Reshaping a nanobody against a clostridial XRE regulator

An arginine, long and positively charged, sits on a loop at the heart of this site, between the target's N-terminal stretch and a helix. The target is an XRE family transcriptional regulator from Clostridium perfringens, possibly one domain of it, and the binder is a nanobody. Nothing here was measured: all structures and effects on binding are computed.

Target: MIMKINNKEYIDKVNELRMLRKRLKLSLKQVGENLNISRSALSQFEAFRATLSNENIKKYERLLEKIQTYR

Starting binder: QVQLVESGGGLVQPGGSLRLSCAASGFTFSDYNTAWFRQAPGKEREGVSWLLSKVNVTTYVDSVKDRFTISRHNANNTVYLQMNMLKPEDTAIYYCAALSADSGGYGASDYDYWGQGTQVTVSS

Folding the sequences together gives this model.
Amino acid sequence: MIMKINNKEYIDKVNELRMLRKRLKLSLKQVGENLNISRSALSQFEAFRATLSNENIKKYERLLEKIQTYR
Amino acid sequence: QVQLVESGGGLVQPGGSLRLSCAASGFTFSDYNTAWFRQAPGKEREGVSWLLSKVNVTTYVDSVKDRFTISRHNANNTVYLQMNMLKPEDTAIYYCAALSADSGGYGASDYDYWGQGTQVTVSS
């Protein structure tokens, strides 16, 4: 059986994180330093070429939510 | 013992099609991110297409988008790269590679398992 491809929920989540990061004017370097994740790993996660752990995705979400609240 | 074996390369005219196969033994593709890389003469190995298994997402480098399709067939533990509308600049050795889905890697230096490569030549 052919595997189901192009998980819309995941794609939408990643794109929402990327768009919010850009809207908050945060660079990949700034986010990476806060999350202890390399700029390149984060860049490729946003490009759908690499994955991050669920823990790191949650940290990314929390970071953006926190910054959005204080700006 | 993990092995990846590519096949399906060959000589084809511009505009033609080829389907590359990557058969795996020693692991199940569903637990690994799979990528196709290619290396043209005198150039660095570059990523072509990625299949992120945990999230079932595929992506492509811009130069092959809409022409190449990566797919996985679990029954025979094989990943394919369907290559349509081939151009001379697609000429390269194509490598199948695999990486544990948990590692976060993306580039050639991050991938743990490699096939031997299969030559694709697009020439009139």

Numbering is sequential along each chain, with no antibody scheme. The binder's CDR2 covers the target's N-terminal stretch and the loop carrying that arginine, R49, while CDR3 reaches the helix around the target's Q44. Each step makes substitutions in the baseline, the best binder so far.

Step 1 changes V to I at position 55 and Y to F at 106. V55 rests on the target's Y10 and hydrogen bonds to N7 through its backbone; Y106 lies against the target's S40, Q44 and R49. At a quick pass, the pair seems to hurt predicted binding badly. No reliable pose emerges, so contacts cannot explain the loss.

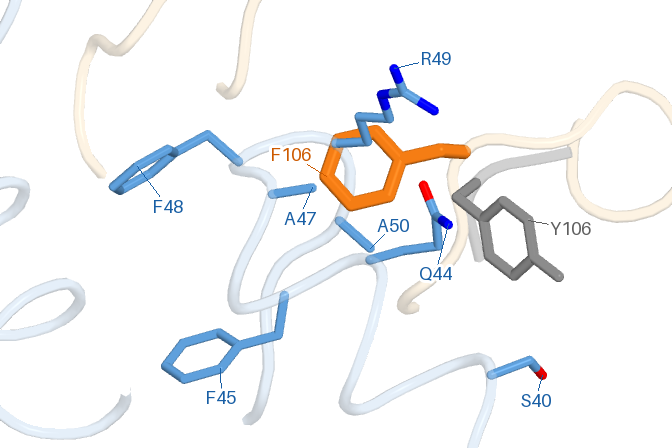
Y to F at 106 on the earlier pose near target Q44 and R49, with the old side chain gray, the new orange and the target blue. Dashes in these pictures mark polar contacts in a single prediction; some don't hold up in repeat predictions, and the text doesn't count them.

Step 2 changes L to V at position 51 and A to G at 101. The binder's L51 has no lasting contact, while A101's backbone hydrogen bonds to the target's T51. For this pair, predicted binding is far lower. The binder's placement becomes uncertain; glycine may make CDR3 too flexible.

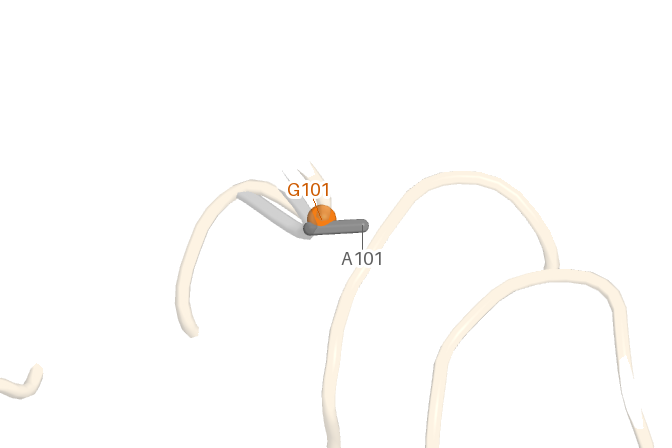
A to G at 101 on the earlier pose, with no target residue close enough to draw.

Step 3 changes N to D at position 56 and G to Y at 105. The binder's N56 pairs backbones with the target's N6 and N7, and G105 grazes the target's R49 and A50. Introducing both is predicted to raise binding, and they enter the baseline. D56 keeps only the N7 pairing, and Y105 brushes the target's S38 and A41. The binder's N33 gains a hydrogen bond to the target's T51, while Y106 leaves R49. The benefit may come from CDR3 resettling.

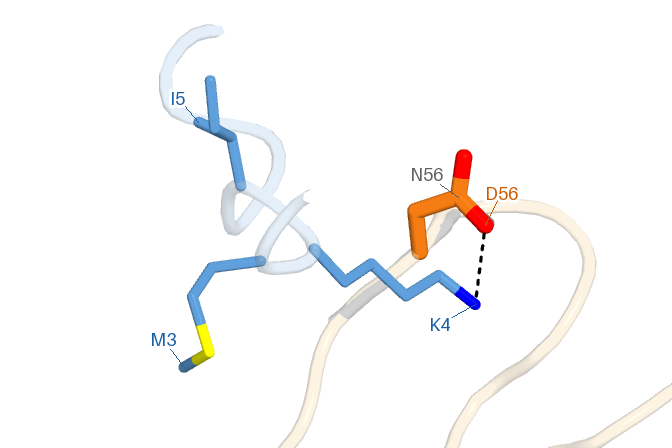
N to D at 56 beside target M3, K4 and I5.

Step 4 changes V to I at position 55 and G to S at 107. V55 meets the target's N7 and Y10, and G107 skims its Q44. As I read the prediction, this is a large loss for binding. No dependable pose remains, and either larger side chain could be crowding the fit.

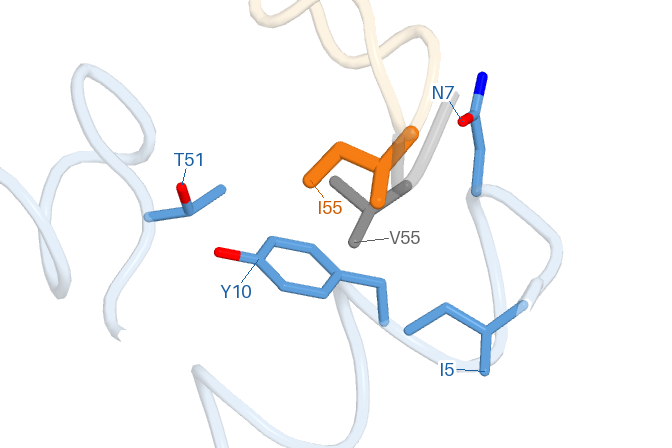
V to I at 55 near target N7 and Y10.

Step 5 changes A to N at position 101 and G to I at 104. A101 has its backbone bond to the target's T51, and G104 lightly touches the target's A41 and T51. With both present, the binder's hold is expected to loosen sharply. The model cannot place the variant with confidence, leaving the cause open.

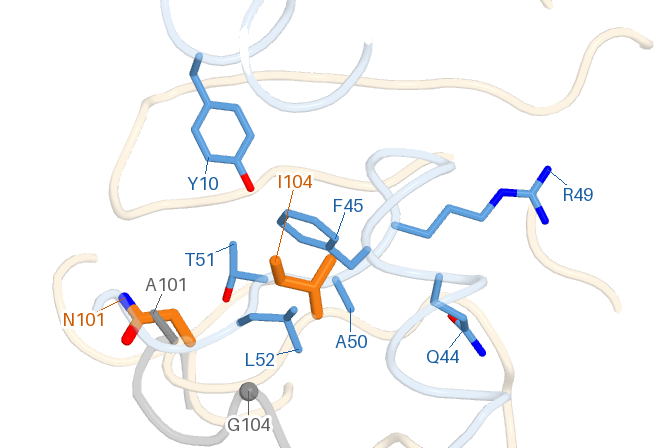
A to N at 101 and G to I at 104 on the earlier pose near target A50 and T51.

Step 6 changes V to L at position 57 and A to G at 101. V57 nestles among the target's Y10, I11 and F48, and A101 bonds to its T51. On first look, predicted binding suffers badly. There is no convincing pose. Leucine may overfill that hydrophobic patch, but G101 is now common to two losses.

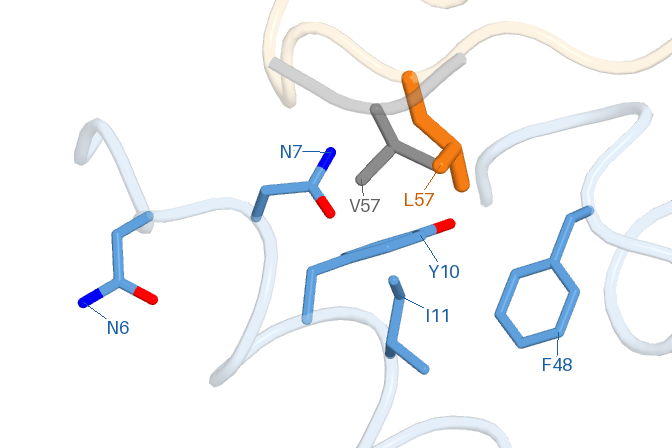
V to L at 57 among target Y10, I11 and F48.

Step 7 changes F to L at position 29, A to P at 101 and G to T at 104. F29 has no stable contact, A101 bonds to the target's T51, and G104 grazes its A41 and T51. For this trio, predicted binding is higher, and all three join the baseline. L29 stays off the target, P101 keeps the T51 bond, and T104 pairs backbones with the target's S38. The binder's T59 gains a bond to the target's F48 backbone and D102 settles against S53, though V55's bond and D56's backbone pairing with N7 lapse. Proline and threonine restrict backbone motion, so they may steady CDR3.

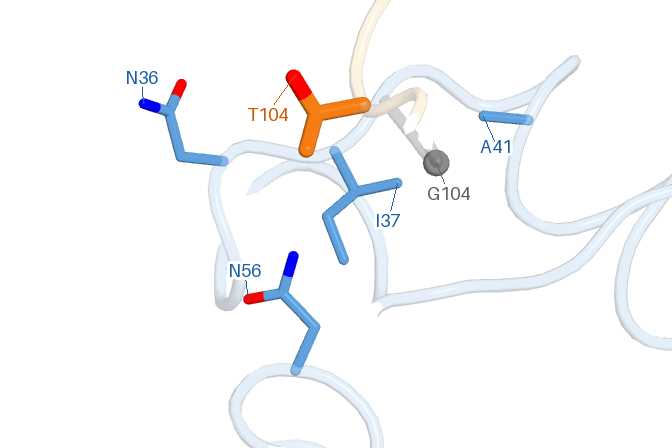
G to T at 104 near target N36, I37 and A41, with the old binder on the new pose.

Step 8 changes W to E at position 50, D to W at 56 and Y to T at 105. W50 lies against the target's R49, D56 still has a backbone bond to its N7, and Y105 skims its S38. Introducing these is predicted to lower binding greatly. No trustworthy pose forms. Glutamate could pair with arginine, but it gives up tryptophan's broad face.

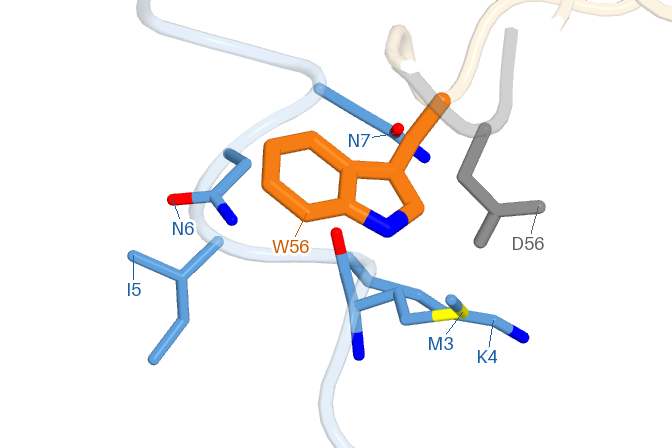
D to W at 56 on the earlier pose beside target I5, N6 and N7.

Step 9 changes T to I at position 59 and D to A at 102. T59 hydrogen bonds to the target's F48 backbone, and D102 rests on its S53. I read the computed result as a heavy loss for binding. The pose is unresolved; isoleucine lacks the hydroxyl that probably makes the F48 bond.

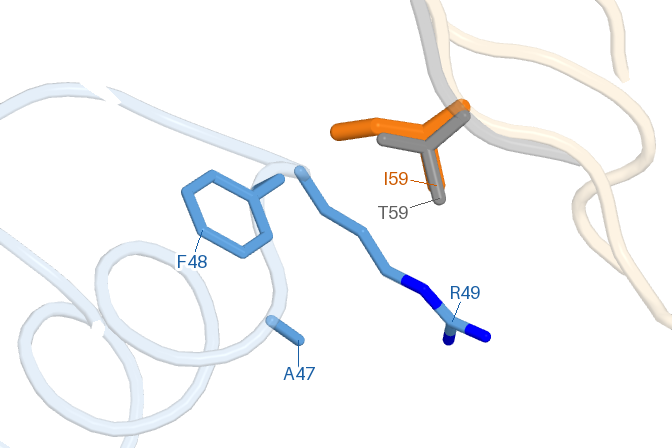
T to I at 59 on the earlier pose near target F48 and R49.

Step 10 changes W to K at position 50, T to M at 59 and Y to L at 106. W50 meets the target's R49, T59 bonds to its F48, and Y106 brushes its S38, S40 and A41. Given these substitutions, the modelled hold loosens markedly. No firm pose is found. Lysine may repel R49, though both charges have now lost here, hinting that the ring matters.

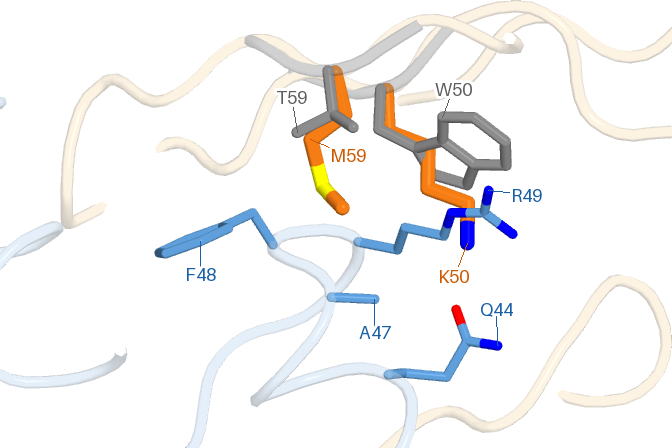
W to K at 50 and T to M at 59 on the earlier pose near target F48 and R49.

Step 11 changes V to I at position 55 and Y to F at 106 on the current baseline. V55 rests on the target's Y10, and Y106 grazes its S38, S40 and A41. At a glance, predicted binding takes a large hit. I55 keeps Y10 and regains the N7 bond, while F106 lies on the target's A41, Q44 and A50 and bonds to S38 through its backbone. D102 leaves the target's S53, but the contacts hardly explain such a drop.

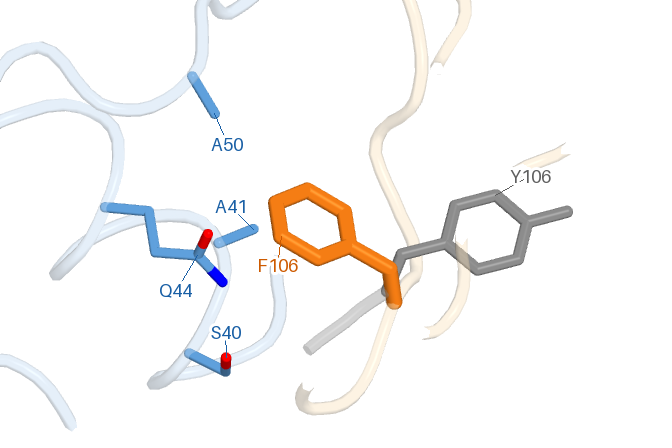
Y to F at 106 near target A41, Q44 and A50.

Step 12 changes N to Q at position 33 and D to S at 56. N33 hydrogen bonds to the target's T51, and D56's backbone to its N7. For this pair, predicted binding is lower. The pose shifts: Q33 reaches the target's R49 backbone and A50, and S56 pairs backbones with N7. V55, Y105 and Y106 gain contacts, but P101 loses the target's T51. The longer glutamine may pull the binder off that threonine.

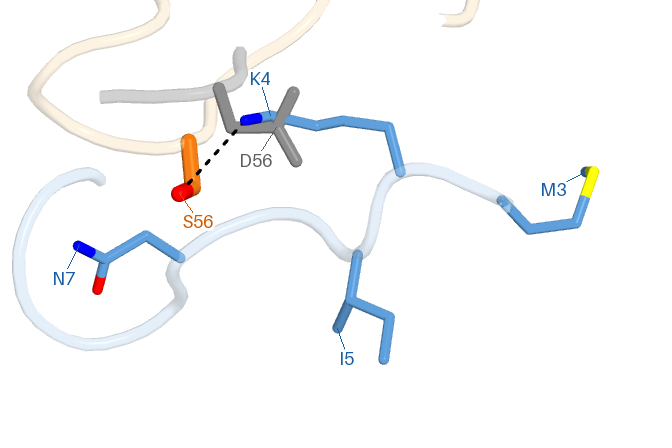
D to S at 56 near target I5 and N7.

Step 13 changes D to S at position 56 and Y to F at 106. D56 bonds to the target's N7, and Y106 skims its S38, S40 and A41. Introducing the two is expected to raise binding, and both enter the baseline. S56 tucks against the target's I5 and pairs backbones with N6 and N7. F106 covers the target's A41, Q44 and A50, with a backbone bond to S40. V55 recovers the N7 bond, and D102 eases off S53. Small serine may let the backbones close up, while phenylalanine suits the alanines. Both appeared in earlier losses, which suggests their partners matter.

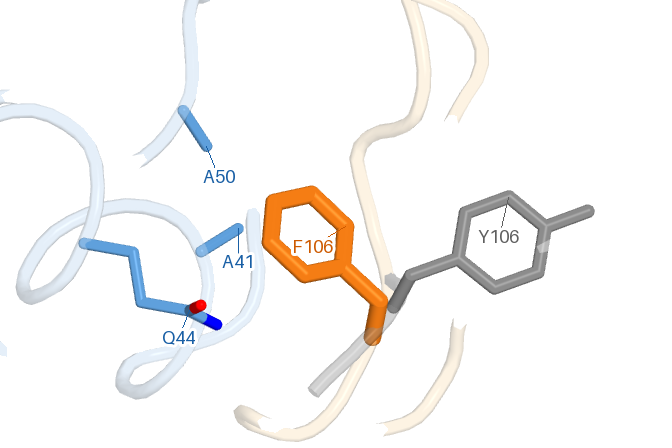
Y to F at 106 beside target A41, Q44 and A50.

Step 14 changes T to G at position 58 and Y to L at 105. T58 grazes the target's I5 and N6. Y105 now lies along the target's N36, I37 and S38, hydrogen bonding to N36's side chain and backbone. To my eye, the prediction is a large loss for binding. No credible pose survives, perhaps because leucine has neither ring nor hydroxyl.

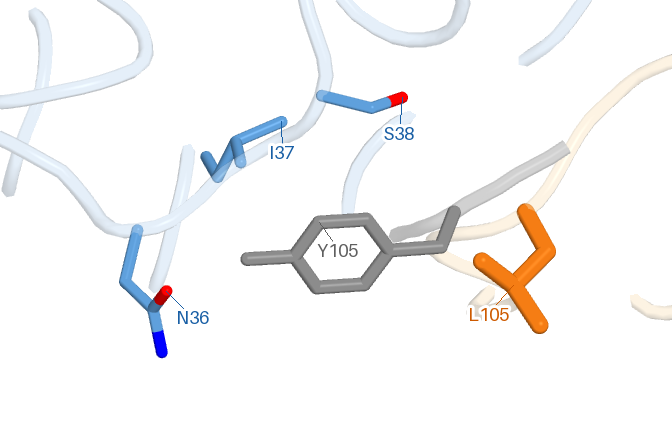
Y to L at 105 near target N36, I37 and S38.

Step 15 changes Y to A at position 105, F to L at 106 and G to S at 107. Y105 holds the target's N36 to S38, F106 covers its A41, Q44 and A50, and G107 skims its S40 and Q44. With all three present, the hold is predicted to loosen. A105 loses touch, L106 only brushes the target's S38 and Q44, and S107 grazes S40. Smaller residues probably cannot fill in for the rings.

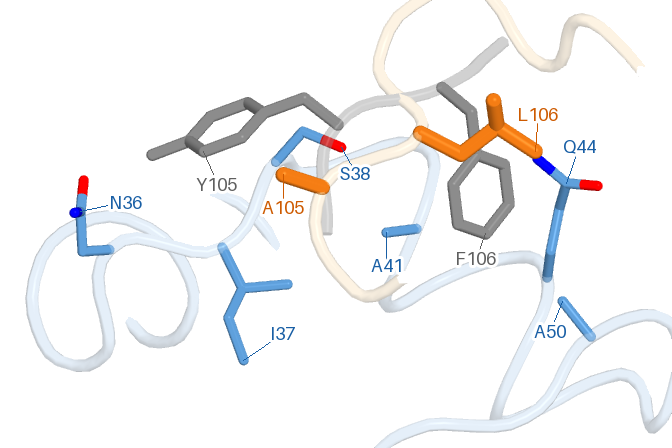
Y to A at 105 and F to L at 106 near target N36, A41 and Q44.

Step 16 changes Y to G at position 105 and F to Y at 106. Y105 grips the target's N36 to S38, and F106 lies on its A41, Q44 and A50. On a quick reading, predicted binding falls steeply. G105 makes no lasting contact, and T59 loses its bond to the target's F48. Y106 keeps the target's A41 and A50 and bonds to the T51 backbone, which apparently cannot compensate.

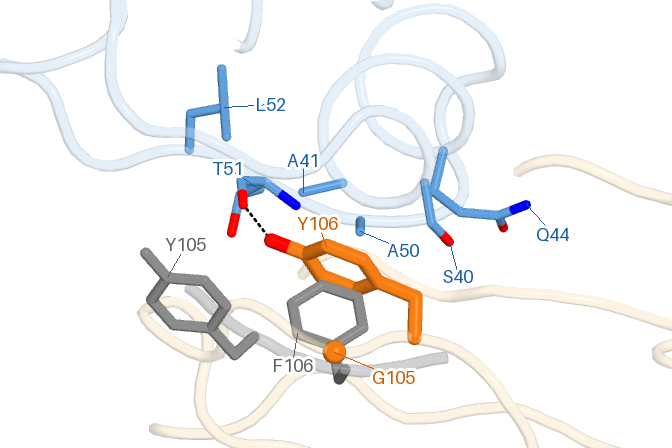
Y to G at 105 and F to Y at 106 near target A41 and T51, with the old binder on the new pose.

Step 17 changes D to F at position 102 and T to V at 104. D102 lightly touches the target's S53, and T104's backbone bonds to its S38. For these substitutions, computed binding is far lower. No secure pose appears. Valine matches threonine's shape without its hydroxyl, but the bulky phenylalanine could equally be responsible.

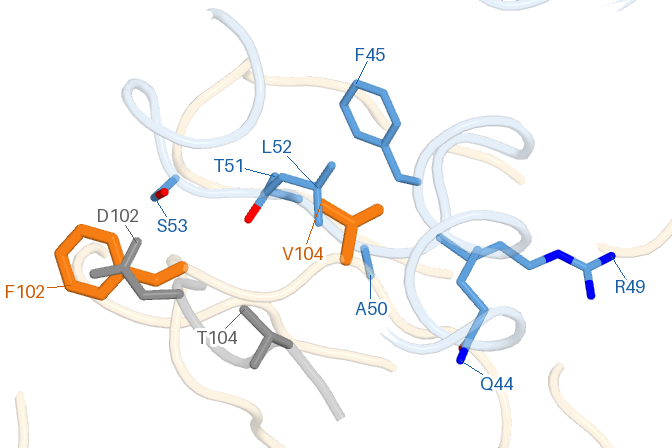
D to F at 102 and T to V at 104 on the earlier pose near target T51 and S53.

The best design comes from step 13 and carries L29, S56, P101, T104, Y105 and F106. It is predicted to bind far better than the start, with moderate confidence in the interface.

Final binder: QVQLVESGGGLVQPGGSLRLSCAASGFTLSDYNTAWFRQAPGKEREGVSWLLSKVSVTTYVDSVKDRFTISRHNANNTVYLQMNMLKPEDTAIYYCAALSPDSTYFGASDYDYWGQGTQVTVSS

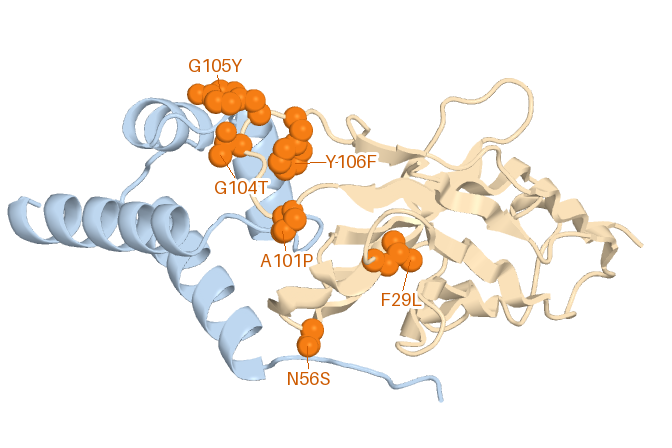
The final complex, with the target pale blue, the binder pale orange and the changed side chains as orange spheres.

The predictions favor a CDR2 with aromatic W50 against the target's R49, hydrophobic L52 on that same loop, and compact valines at 55 and 57 on the target's Y10 patch. They favor small S56 for backbone pairing with the target's N6 and N7, and T59's hydroxyl for its F48 backbone. N33 and rigid P101 hold the target's T51. T104 meets the target's S38, Y105 offers a ring and hydroxyl to its N36, and F106 lays a nonpolar ring over its A41 and A50.

Designs fare worse with a charge at 50, a longer residue at 33, 55 or 57, a hydrophobic one at 59, glycine at 101, or the rings at 105 and 106 removed. No substitution was tried alone, so each preference remains an inference.